An arginine, with its long reach and positive charge, stands on a helix of 4a-hydroxytetrahydrobiopterin dehydratase from Pseudomonadota. That helix, with nearby loops and strands, is the site considered here for an antibody Fv. Every verdict on binding comes from a computer's assessment of a modelled complex, so neither structures nor outcomes are measured.

Target: MNDDFQGWERRDKPPTLFRRFAFAQYAQTRAFLDALSALSEEIQRHPQNINFGTTYVNITIGAVDDTALSAEDEQFAGRIAALAERGE

Starting Fv: VH: EVQLEQSGAELMKPGASVKISCKATGYDVTKYWIEWIKQRPGHSLEWIGEINKKFGFIYYNEKVKGKVTFTADASSNTAYMQLSSLTSEDSAVYYCARSTQAFDYWGQGTTLTVSS VL: DIELTQSPATLSVTPGDSVSLSCRASQSVGTYLHWYQQKSHESPRLLIKYASTLESGIPSRFSGSGSGTDFTLSINSVETEDFGVYFCQQGLYPPVTFGGGTKLDIK

In silico complex, binder last:
């Protein structure tokens, strides 16, 4: 059982945050991906993994090894969630 | 200055294949969605599909599934559309366009004529 | 597929006239509706994005309005450079679709 962190699933082996974002329409999924890309370039942080289809985006934040999640990882997760709430 | 420069006009025989290029200058072609659009004489614009190389994502209009293939090459900053098994119905002007929200920059168009 | 119906098909005007071009969607596209101008032998040019946002570099005599299914492109005091074909485009649902166009002609 992993604790949720602000809508993200906390995982332990390795320490990561996971969240699935669902969108009603393809244009919204595209807009979210573009906003995510712009945010990632602005702050020079990138998700460990992005897996998506036409109406969903799955995001993993954290290292691929046992490196602990940082405050910056958690702030990044929060900023990503805010992008989805704007619906853009 | 952002520009999309397309390859020149093509005259092709039925059954052949053609590859149309769309070279970007002023920005990185792999960071934006590239749209492909068909316009037959006297007809409106028809969306063929889109590619985003950064995300490894391609979406084809179902009407052209199996006929077109999109690729993009980061080193040459060029996107490509290949059309296969050409027929006279493929005769048209083909555009590439950059998109973020709408299609903000368009190539000059490539005229494809398929002889019958 | 979302059908976009533009009316009128052709509109003949004198420079200085103000005009409105209509685009109607077969189902709601929210505000994901964009407008383009295409002059003879040229590629389309983006005018309005998201129904009402004027693209940078486009004259302020162009404006857009609407949401859902009914959209309008307005040109206040048409200039000679404005003659051409105008297309609406929805991007909410794949496939992306365009309207049939409205041709703006000189009277």

H: and L: mark the antibody's heavy and light chains, each numbered sequentially, while target residues have no prefix. Each variant is built on the current lead, the best design so far, and compared with it.

## Glutamate to glutamine

Q: The starting Fv has no reliable pose, so its contacts are unknown. What does H:p.Glu35Gln in CDR-H1 do?

A: Predicted binding is weaker, and the starting design stays. This pose is also uncertain, so contacts cannot explain the difference.

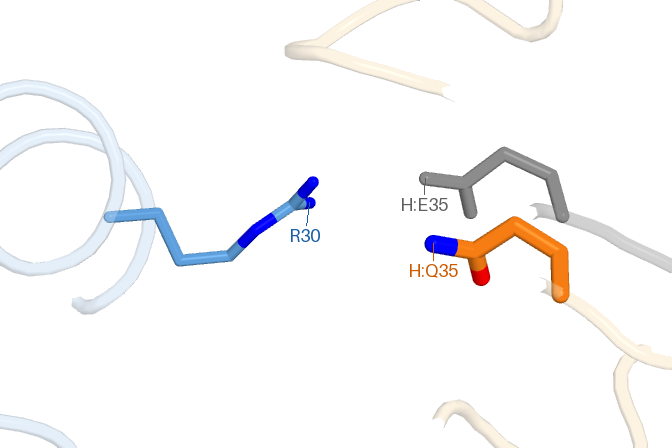
H:p.Glu35Gln beside Arg30, with the old side chain gray, the new one orange and the target blue. In every panel, a dashed line is a polar contact in that particular model; only those that persist from model to model count as bonds in the text.

## Lysine to arginine

Q: H:Lys54 in CDR-H2 has no dependable contacts either. How does H:p.Lys54Arg fare?

A: Predicted binding is stronger, making this the current lead. H:Arg54 lies against Ser37 and forms a salt bridge with Glu41. Its broad guanidinium group may help settle the pose at this stage.

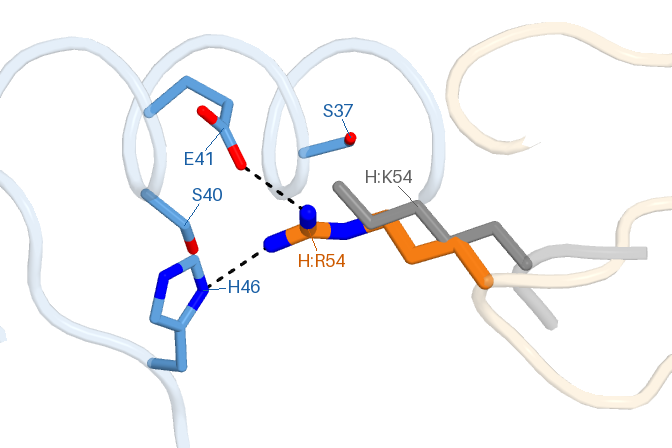
H:p.Lys54Arg with Ser37, Ser40, Glu41 and His46.

## Two aliphatic side chains

Q: In CDR-H2, H:Asn52 has no consistent contact, while H:Phe57 rests on Tyr26 and Phe52. What about H:p.Asn52Leu + H:p.Phe57Ile?

A: The pair gives stronger predicted binding and is carried forward. H:Leu52 grazes Leu33, H:Ile57 meets Leu33 and Phe52, and H:Trp33 now reaches Leu33 too. Better hydrophobic packing is plausible, though neither mutation can claim the credit alone.

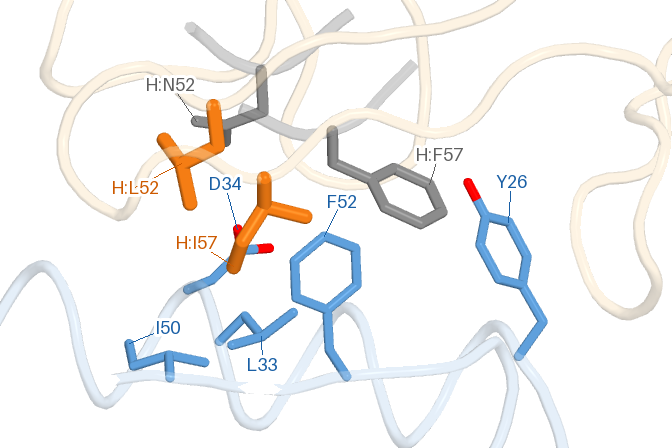
H:p.Asn52Leu + H:p.Phe57Ile with Tyr26, Leu33, Asp34, Ile50 and Phe52.

## Charges to rings

Q: H:Glu35 now forms a salt bridge with Arg30. H:Arg54 forms one with Glu41 and hydrogen-bonds to Ser37 and His46. What follows from H:p.Glu35Phe + H:p.Arg54Tyr?

A: Predicted binding weakens. The rings still touch the target, H:Phe35 at Arg30 and H:Tyr54 at Ser37, Ser40, Glu41 and His46. However, both salt bridges and two CDR-H3 hydrogen bonds disappear, and the new contacts probably cannot compensate.

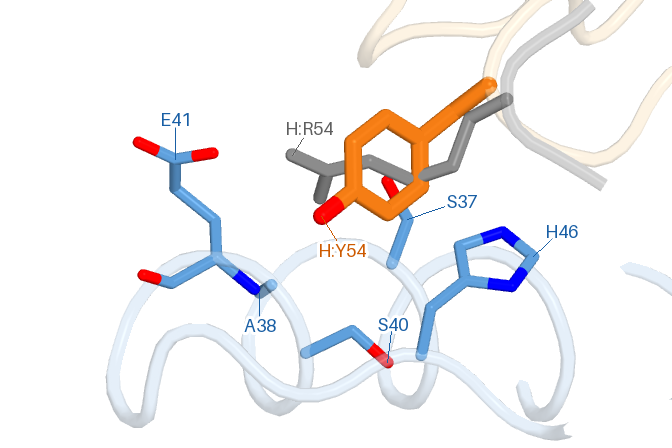
H:p.Arg54Tyr with Ser37, Ala38, Ser40, Glu41 and His46.

## Proline to leucine

Q: L:Pro94 in CDR-L3 sits against Tyr26 and Thr54. What does L:p.Pro94Leu change?

A: Predicted binding is much stronger, and this becomes the current lead. Leucine touches the same two residues, while the H:Ser99 backbone gains a hydrogen bond to Arg30 and two others are lost. The contacts hardly explain so large a gain. Removing proline's backbone constraint may let the loop sit better.

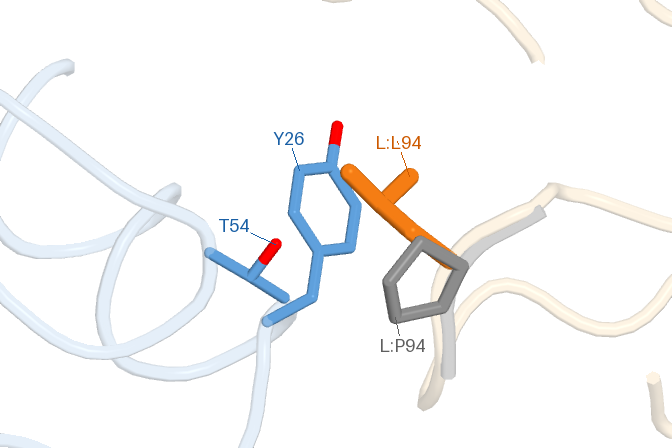
L:p.Pro94Leu with Tyr26 and Thr54.

## Two heavy-chain loops

Q: H:Phe55 covers Leu36, Ser37, Ser40, His46 and Ile50, and the backbone of H:Thr100 in CDR-H3 hydrogen-bonds to Arg30. How does H:p.Phe55Leu + H:p.Thr100Lys compare?

A: Predicted binding is about the same, so the current lead stays. H:Leu55 trades Ser40 and His46 for Leu33, and H:Lys100 only brushes Arg30. Leucine seems a workable substitute, although opposing effects could be cancelling.

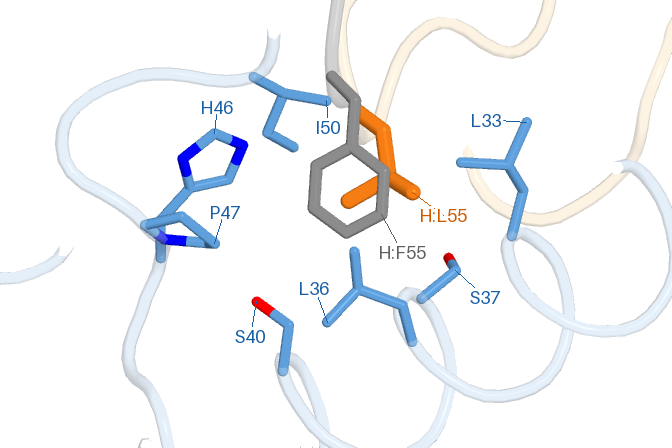
H:p.Phe55Leu with Leu33, Leu36, Ser37, Ser40, His46, Pro47 and Ile50.

## Glycine to asparagine

Q: H:Gly56 in CDR-H2 just grazes Phe52. Does H:p.Gly56Asn matter?

A: Predicted binding hardly moves, and glycine stays. Asparagine is equally remote from Phe52, suggesting that this side chain contributes little.

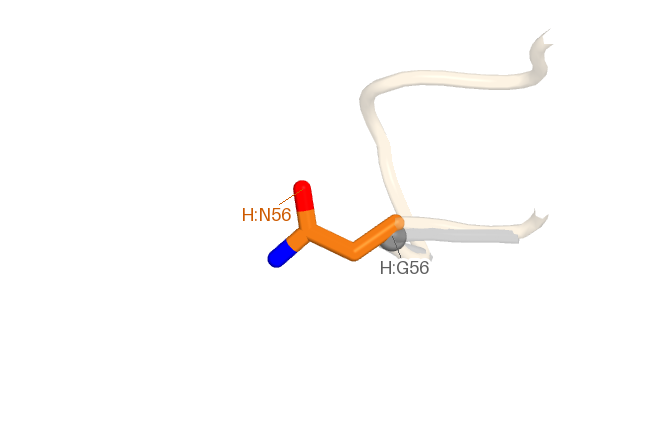
H:p.Gly56Asn, with no target residue close enough to draw.

## Histidine, lysine and proline

Q: H:Ile57 contacts Leu33 and Phe52, H:Thr100 bonds to Arg30, and L:Leu94 meets Tyr26 and Thr54. What comes of H:p.Ile57His + H:p.Thr100Lys + L:p.Leu94Pro?

A: The result is much weaker predicted binding. H:His57 loses Leu33, L:Pro94 loses Thr54, H:Lys100 lies against Asp34, and H:Tyr59 stops packing against Tyr26 and Phe52. Restoring proline undoes a large gain and is a likely contributor, but the polar histidine may also cost something.

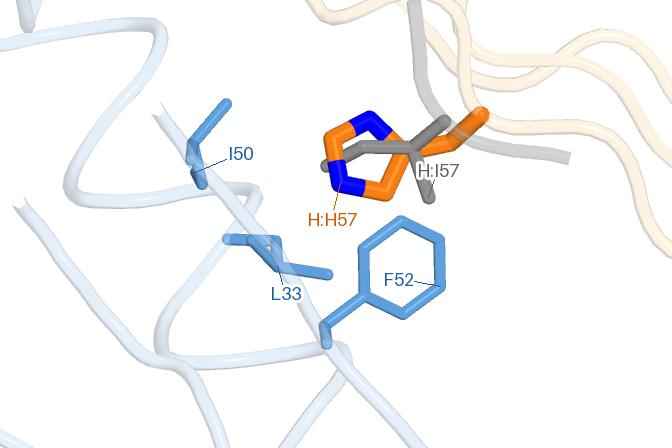
H:p.Ile57His with Leu33, Ile50 and Phe52.

## Isoleucine to glycine

Q: H:Ile58 in CDR-H2 makes only glancing contact with Phe52. What is the effect of H:p.Ile58Gly?

A: Predicted binding is essentially unchanged, and the current lead stands. The faint contact survives without a side chain, so this isoleucine probably does little at the interface.

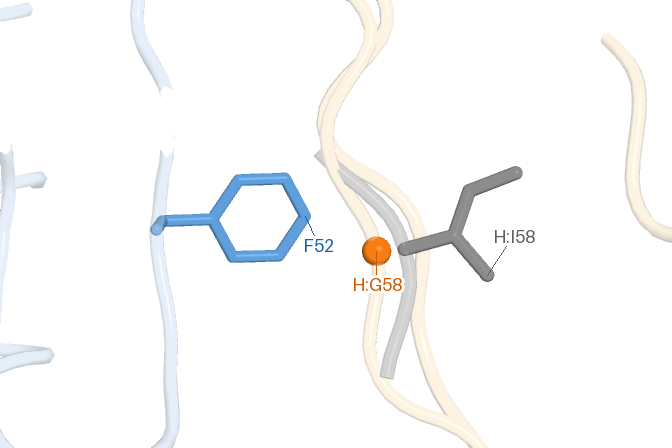
H:p.Ile58Gly with Phe52.

## Isoleucine to arginine

Q: H:Ile57 nestles against Leu33 and Phe52. What happens with H:p.Ile57Arg?

A: Predicted binding becomes far weaker, and no reliable pose remains. A long, charged side chain probably suits these hydrophobic neighbours poorly, since they cannot replace the water it would shed.

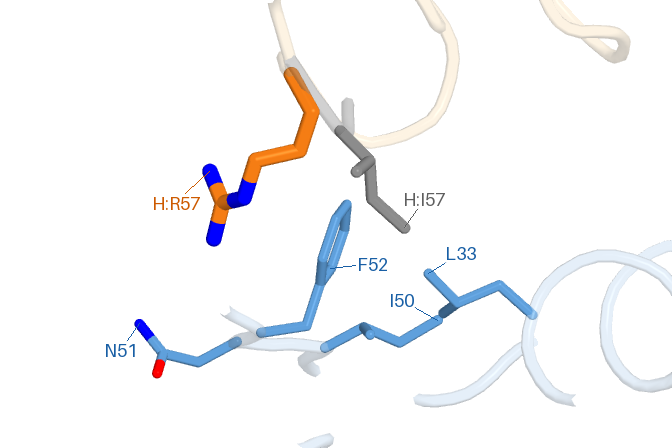
H:p.Ile57Arg with Leu33, Ile50, Asn51 and Phe52.

## Glycine, tyrosine and proline

Q: H:Arg54 engages Ser37 and Glu41, and H:Phe55 covers the patch around Leu36 and Ile50. L:Leu92 touches Gln25 and makes backbone-to-backbone hydrogen bonds with Tyr26 and Ala27. How does H:p.Arg54Gly + H:p.Phe55Tyr + L:p.Leu92Pro do?

A: Predicted binding is much weaker, with no trustworthy pose. Proline lacks a backbone NH and could disrupt the CDR-L3 pairing, but the deleted arginine side chain and added hydroxyl are also suspects.

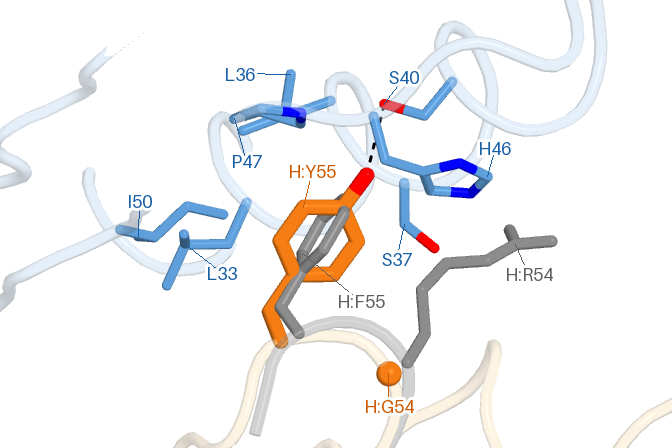
H:p.Arg54Gly + H:p.Phe55Tyr with Leu33, Leu36, Ser37, Ser40, His46, Pro47 and Ile50.

## Two smaller side chains

Q: H:Trp33 in CDR-H1 lies on Arg30 and Leu33 and hydrogen-bonds to Asp34, while L:Leu94 contacts Tyr26 and Thr54. What about H:p.Trp33Phe + L:p.Leu94Ala?

A: Predicted binding holds level, and neither mutation is kept. Both residues retain their packing partners, and new hydrogen bonds elsewhere may offset losses such as the bond to Asp34. Alanine's showing fits the idea that escaping proline matters more than leucine's bulk.

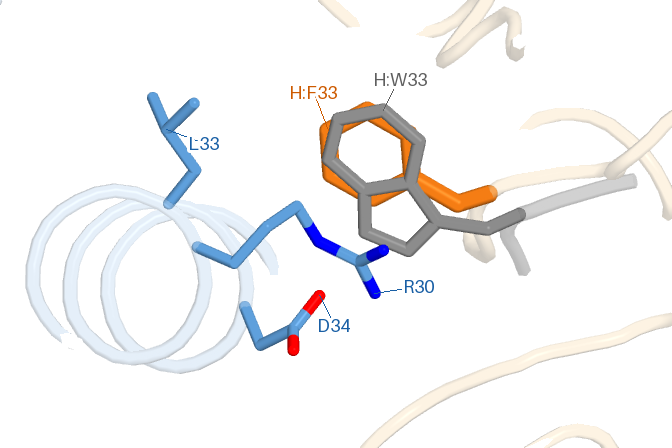
H:p.Trp33Phe with Arg30, Leu33 and Asp34.

## Phenylalanine to valine

Q: H:Phe55 spans Leu36, Ser37, Ser40, His46 and Ile50. Where does H:p.Phe55Val leave things?

A: It leaves predicted binding weaker. Of those partners, valine keeps only Ser37. It is apparently too short to reach Leu36 and Ile50, which both phenylalanine and leucine touch.

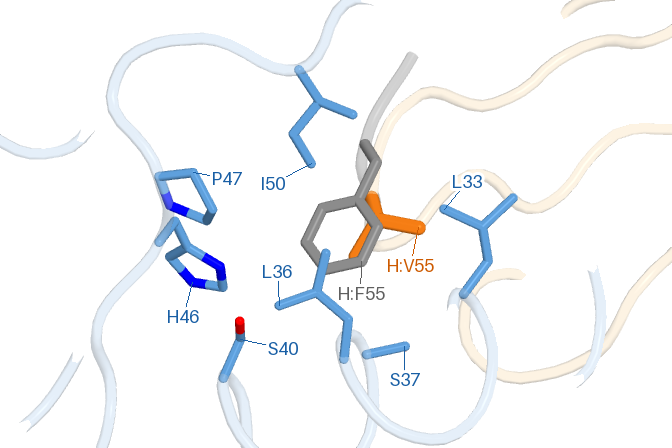
H:p.Phe55Val with Leu33, Leu36, Ser37, Ser40, His46, Pro47 and Ile50.

## Phenylalanine, histidine and alanine

Q: H:Trp33 contacts Arg30, Leu33 and Asp34, H:Ile57 meets Leu33 and Phe52, and L:Gly91 in CDR-L3 skims Tyr26 and Ala27. What does H:p.Trp33Phe + H:p.Ile57His + L:p.Gly91Ala do?

A: Predicted binding is far weaker. H:Phe33 cannot hydrogen-bond to Asp34, L:Ala91 skims only Ala27, and H:His57 exchanges Leu33 for Tyr26. Both histidine variants lose that Leu33 contact, which casts suspicion on histidine without isolating it.

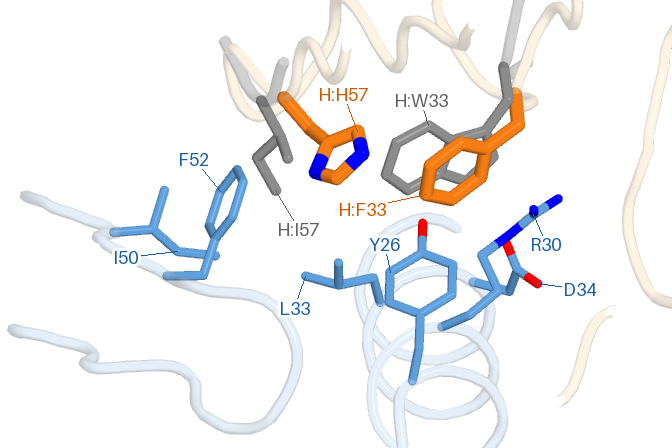
H:p.Trp33Phe + H:p.Ile57His with Tyr26, Arg30, Leu33, Asp34, Ile50 and Phe52.

## Moving tyrosines in CDR-H2

Q: H:Arg54 engages Ser37 and Glu41, and H:Phe55 covers the Leu36 patch. H:Tyr59 lies against Tyr26, Phe52 and Gly53, hydrogen-bonding to the Gly53 backbone. How does H:p.Arg54Tyr + H:p.Phe55Tyr + H:p.Tyr59Thr fare?

A: Much weaker predicted binding comes with an unresolved pose. Threonine probably cannot span what H:Tyr59 does, though all three mutations could contribute.

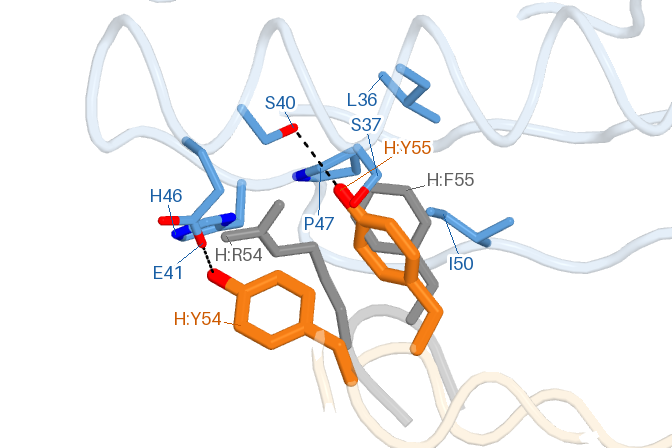
H:p.Arg54Tyr + H:p.Phe55Tyr with Leu36, Ser37, Ser40, Glu41, His46, Pro47 and Ile50.

## Leucine, valine and serine

Q: H:Phe55 covers the Leu36 patch, H:Ile57 meets Leu33 and Phe52, and L:Gly91 skims Tyr26 and Ala27. What results from H:p.Phe55Leu + H:p.Ile57Val + L:p.Gly91Ser?

A: Predicted binding is stronger, and all three enter the current lead. H:Leu55 contacts Leu33, Leu36, Ser37 and Ile50, while H:Val57 and L:Ser91 keep their predecessors' partners. H:Tyr59 also reaches Leu33. Closer packing there may outweigh the loss of H:Arg54's salt bridge, though no mutation is tested alone.

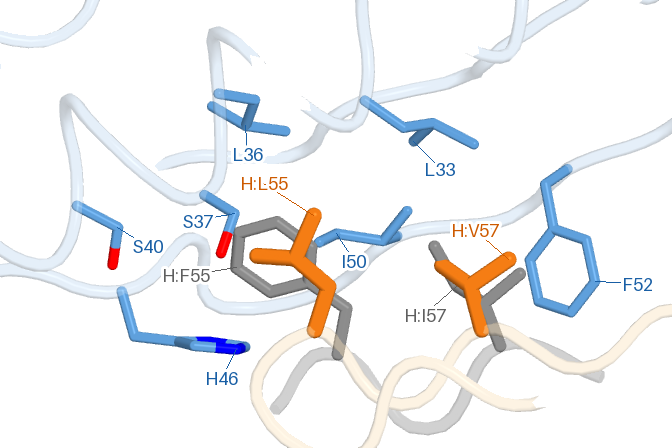
H:p.Phe55Leu + H:p.Ile57Val with Leu33, Leu36, Ser37, Ser40, His46, Ile50 and Phe52.

## Two threonines

Q: H:Arg54 now touches Glu41 and hydrogen-bonds to the backbone of Ser37 and Ser40, while L:Tyr93 in CDR-L3 rests on Gln25. What about H:p.Arg54Thr + L:p.Tyr93Thr?

A: Predicted binding is similar, so the current lead remains. H:Thr54 hydrogen-bonds to His46, and L:Thr93 only brushes Gln25 and Tyr26. Neither large side chain seems essential in this setting.

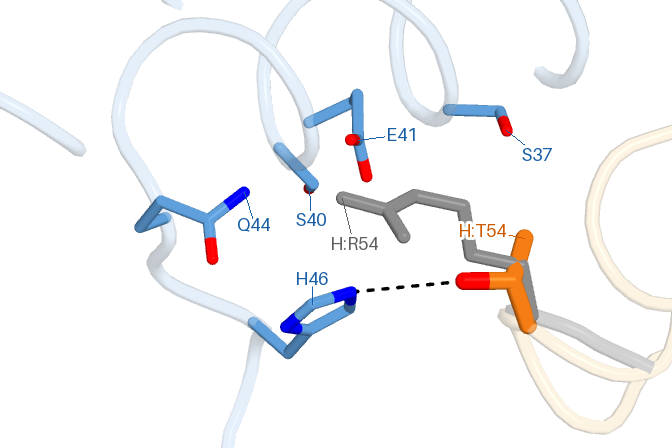
H:p.Arg54Thr with Ser37, Ser40, Glu41, Gln44 and His46.

## Leucine to arginine

Q: H:Leu55 sits among Leu33, Leu36, Ser37 and Ile50. What does H:p.Leu55Arg do?

A: Predicted binding is far weaker, and the pose becomes uncertain. The likely cause is a charge forced into a mostly hydrophobic patch.

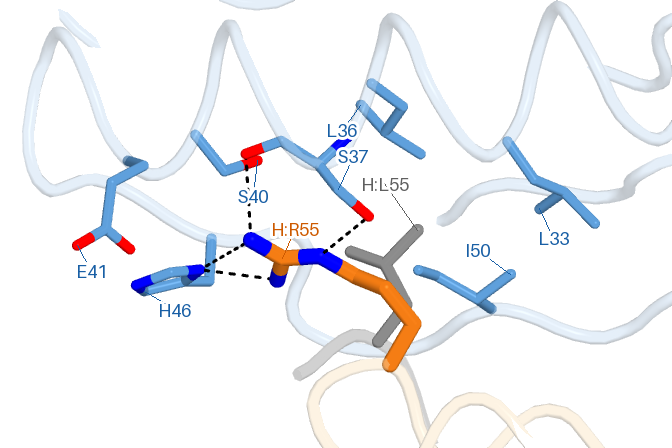
H:p.Leu55Arg with Leu33, Leu36, Ser37, Ser40, Glu41, His46 and Ile50.

## What the target wants

The best design carries H:p.Asn52Leu + H:p.Lys54Arg + H:p.Phe55Leu + H:p.Phe57Val + L:p.Gly91Ser + L:p.Pro94Leu. Its interface is confidently modelled, and its predicted binding is much stronger than the starting Fv's.

Final Fv: VH: EVQLEQSGAELMKPGASVKISCKATGYDVTKYWIEWIKQRPGHSLEWIGEILKRLGVIYYNEKVKGKVTFTADASSNTAYMQLSSLTSEDSAVYYCARSTQAFDYWGQGTTLTVSS VL: DIELTQSPATLSVTPGDSVSLSCRASQSVGTYLHWYQQKSHESPRLLIKYASTLESGIPSRFSGSGSGTDFTLSINSVETEDFGVYFCQQSLYLPVTFGGGTKLDIK

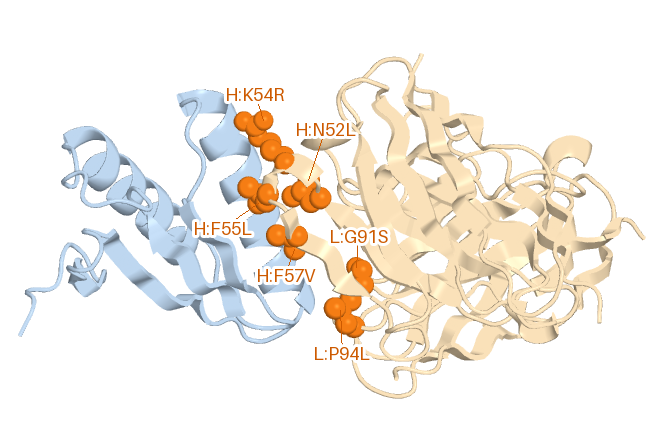
The final complex, with the target pale blue, the binder pale orange and side chains that differ from the start as orange spheres.

The predictions favor hydrophobic cover for Leu33, Leu36, Ile50 and Phe52. That means leucine or phenylalanine at H:55 and valine or isoleucine at H:57, with H:Tyr59 reaching across to Tyr26 and Gly53.

Around Arg30, the favored model supplies salt bridges from H:Glu35 and H:Glu50, hydrogen bonds from H:Ser99 and H:Thr100, and an aromatic ring at H:33. At the polar edge, H:Lys31 pairs with Glu41, and H:54 accommodates arginine or threonine. In the light chain, L:Tyr32 hydrogen-bonds to Gln28, the L:Leu92 backbone pairs with Tyr26 and Ala27, and L:94 suits leucine or, apparently, alanine.

The predictions argue against arginine at H:55 or H:57, a side chain as short as valine at H:55, and proline at L:94. Histidine at H:57, tyrosine at H:55 and proline at L:92 also look risky, though they appear only alongside other mutations.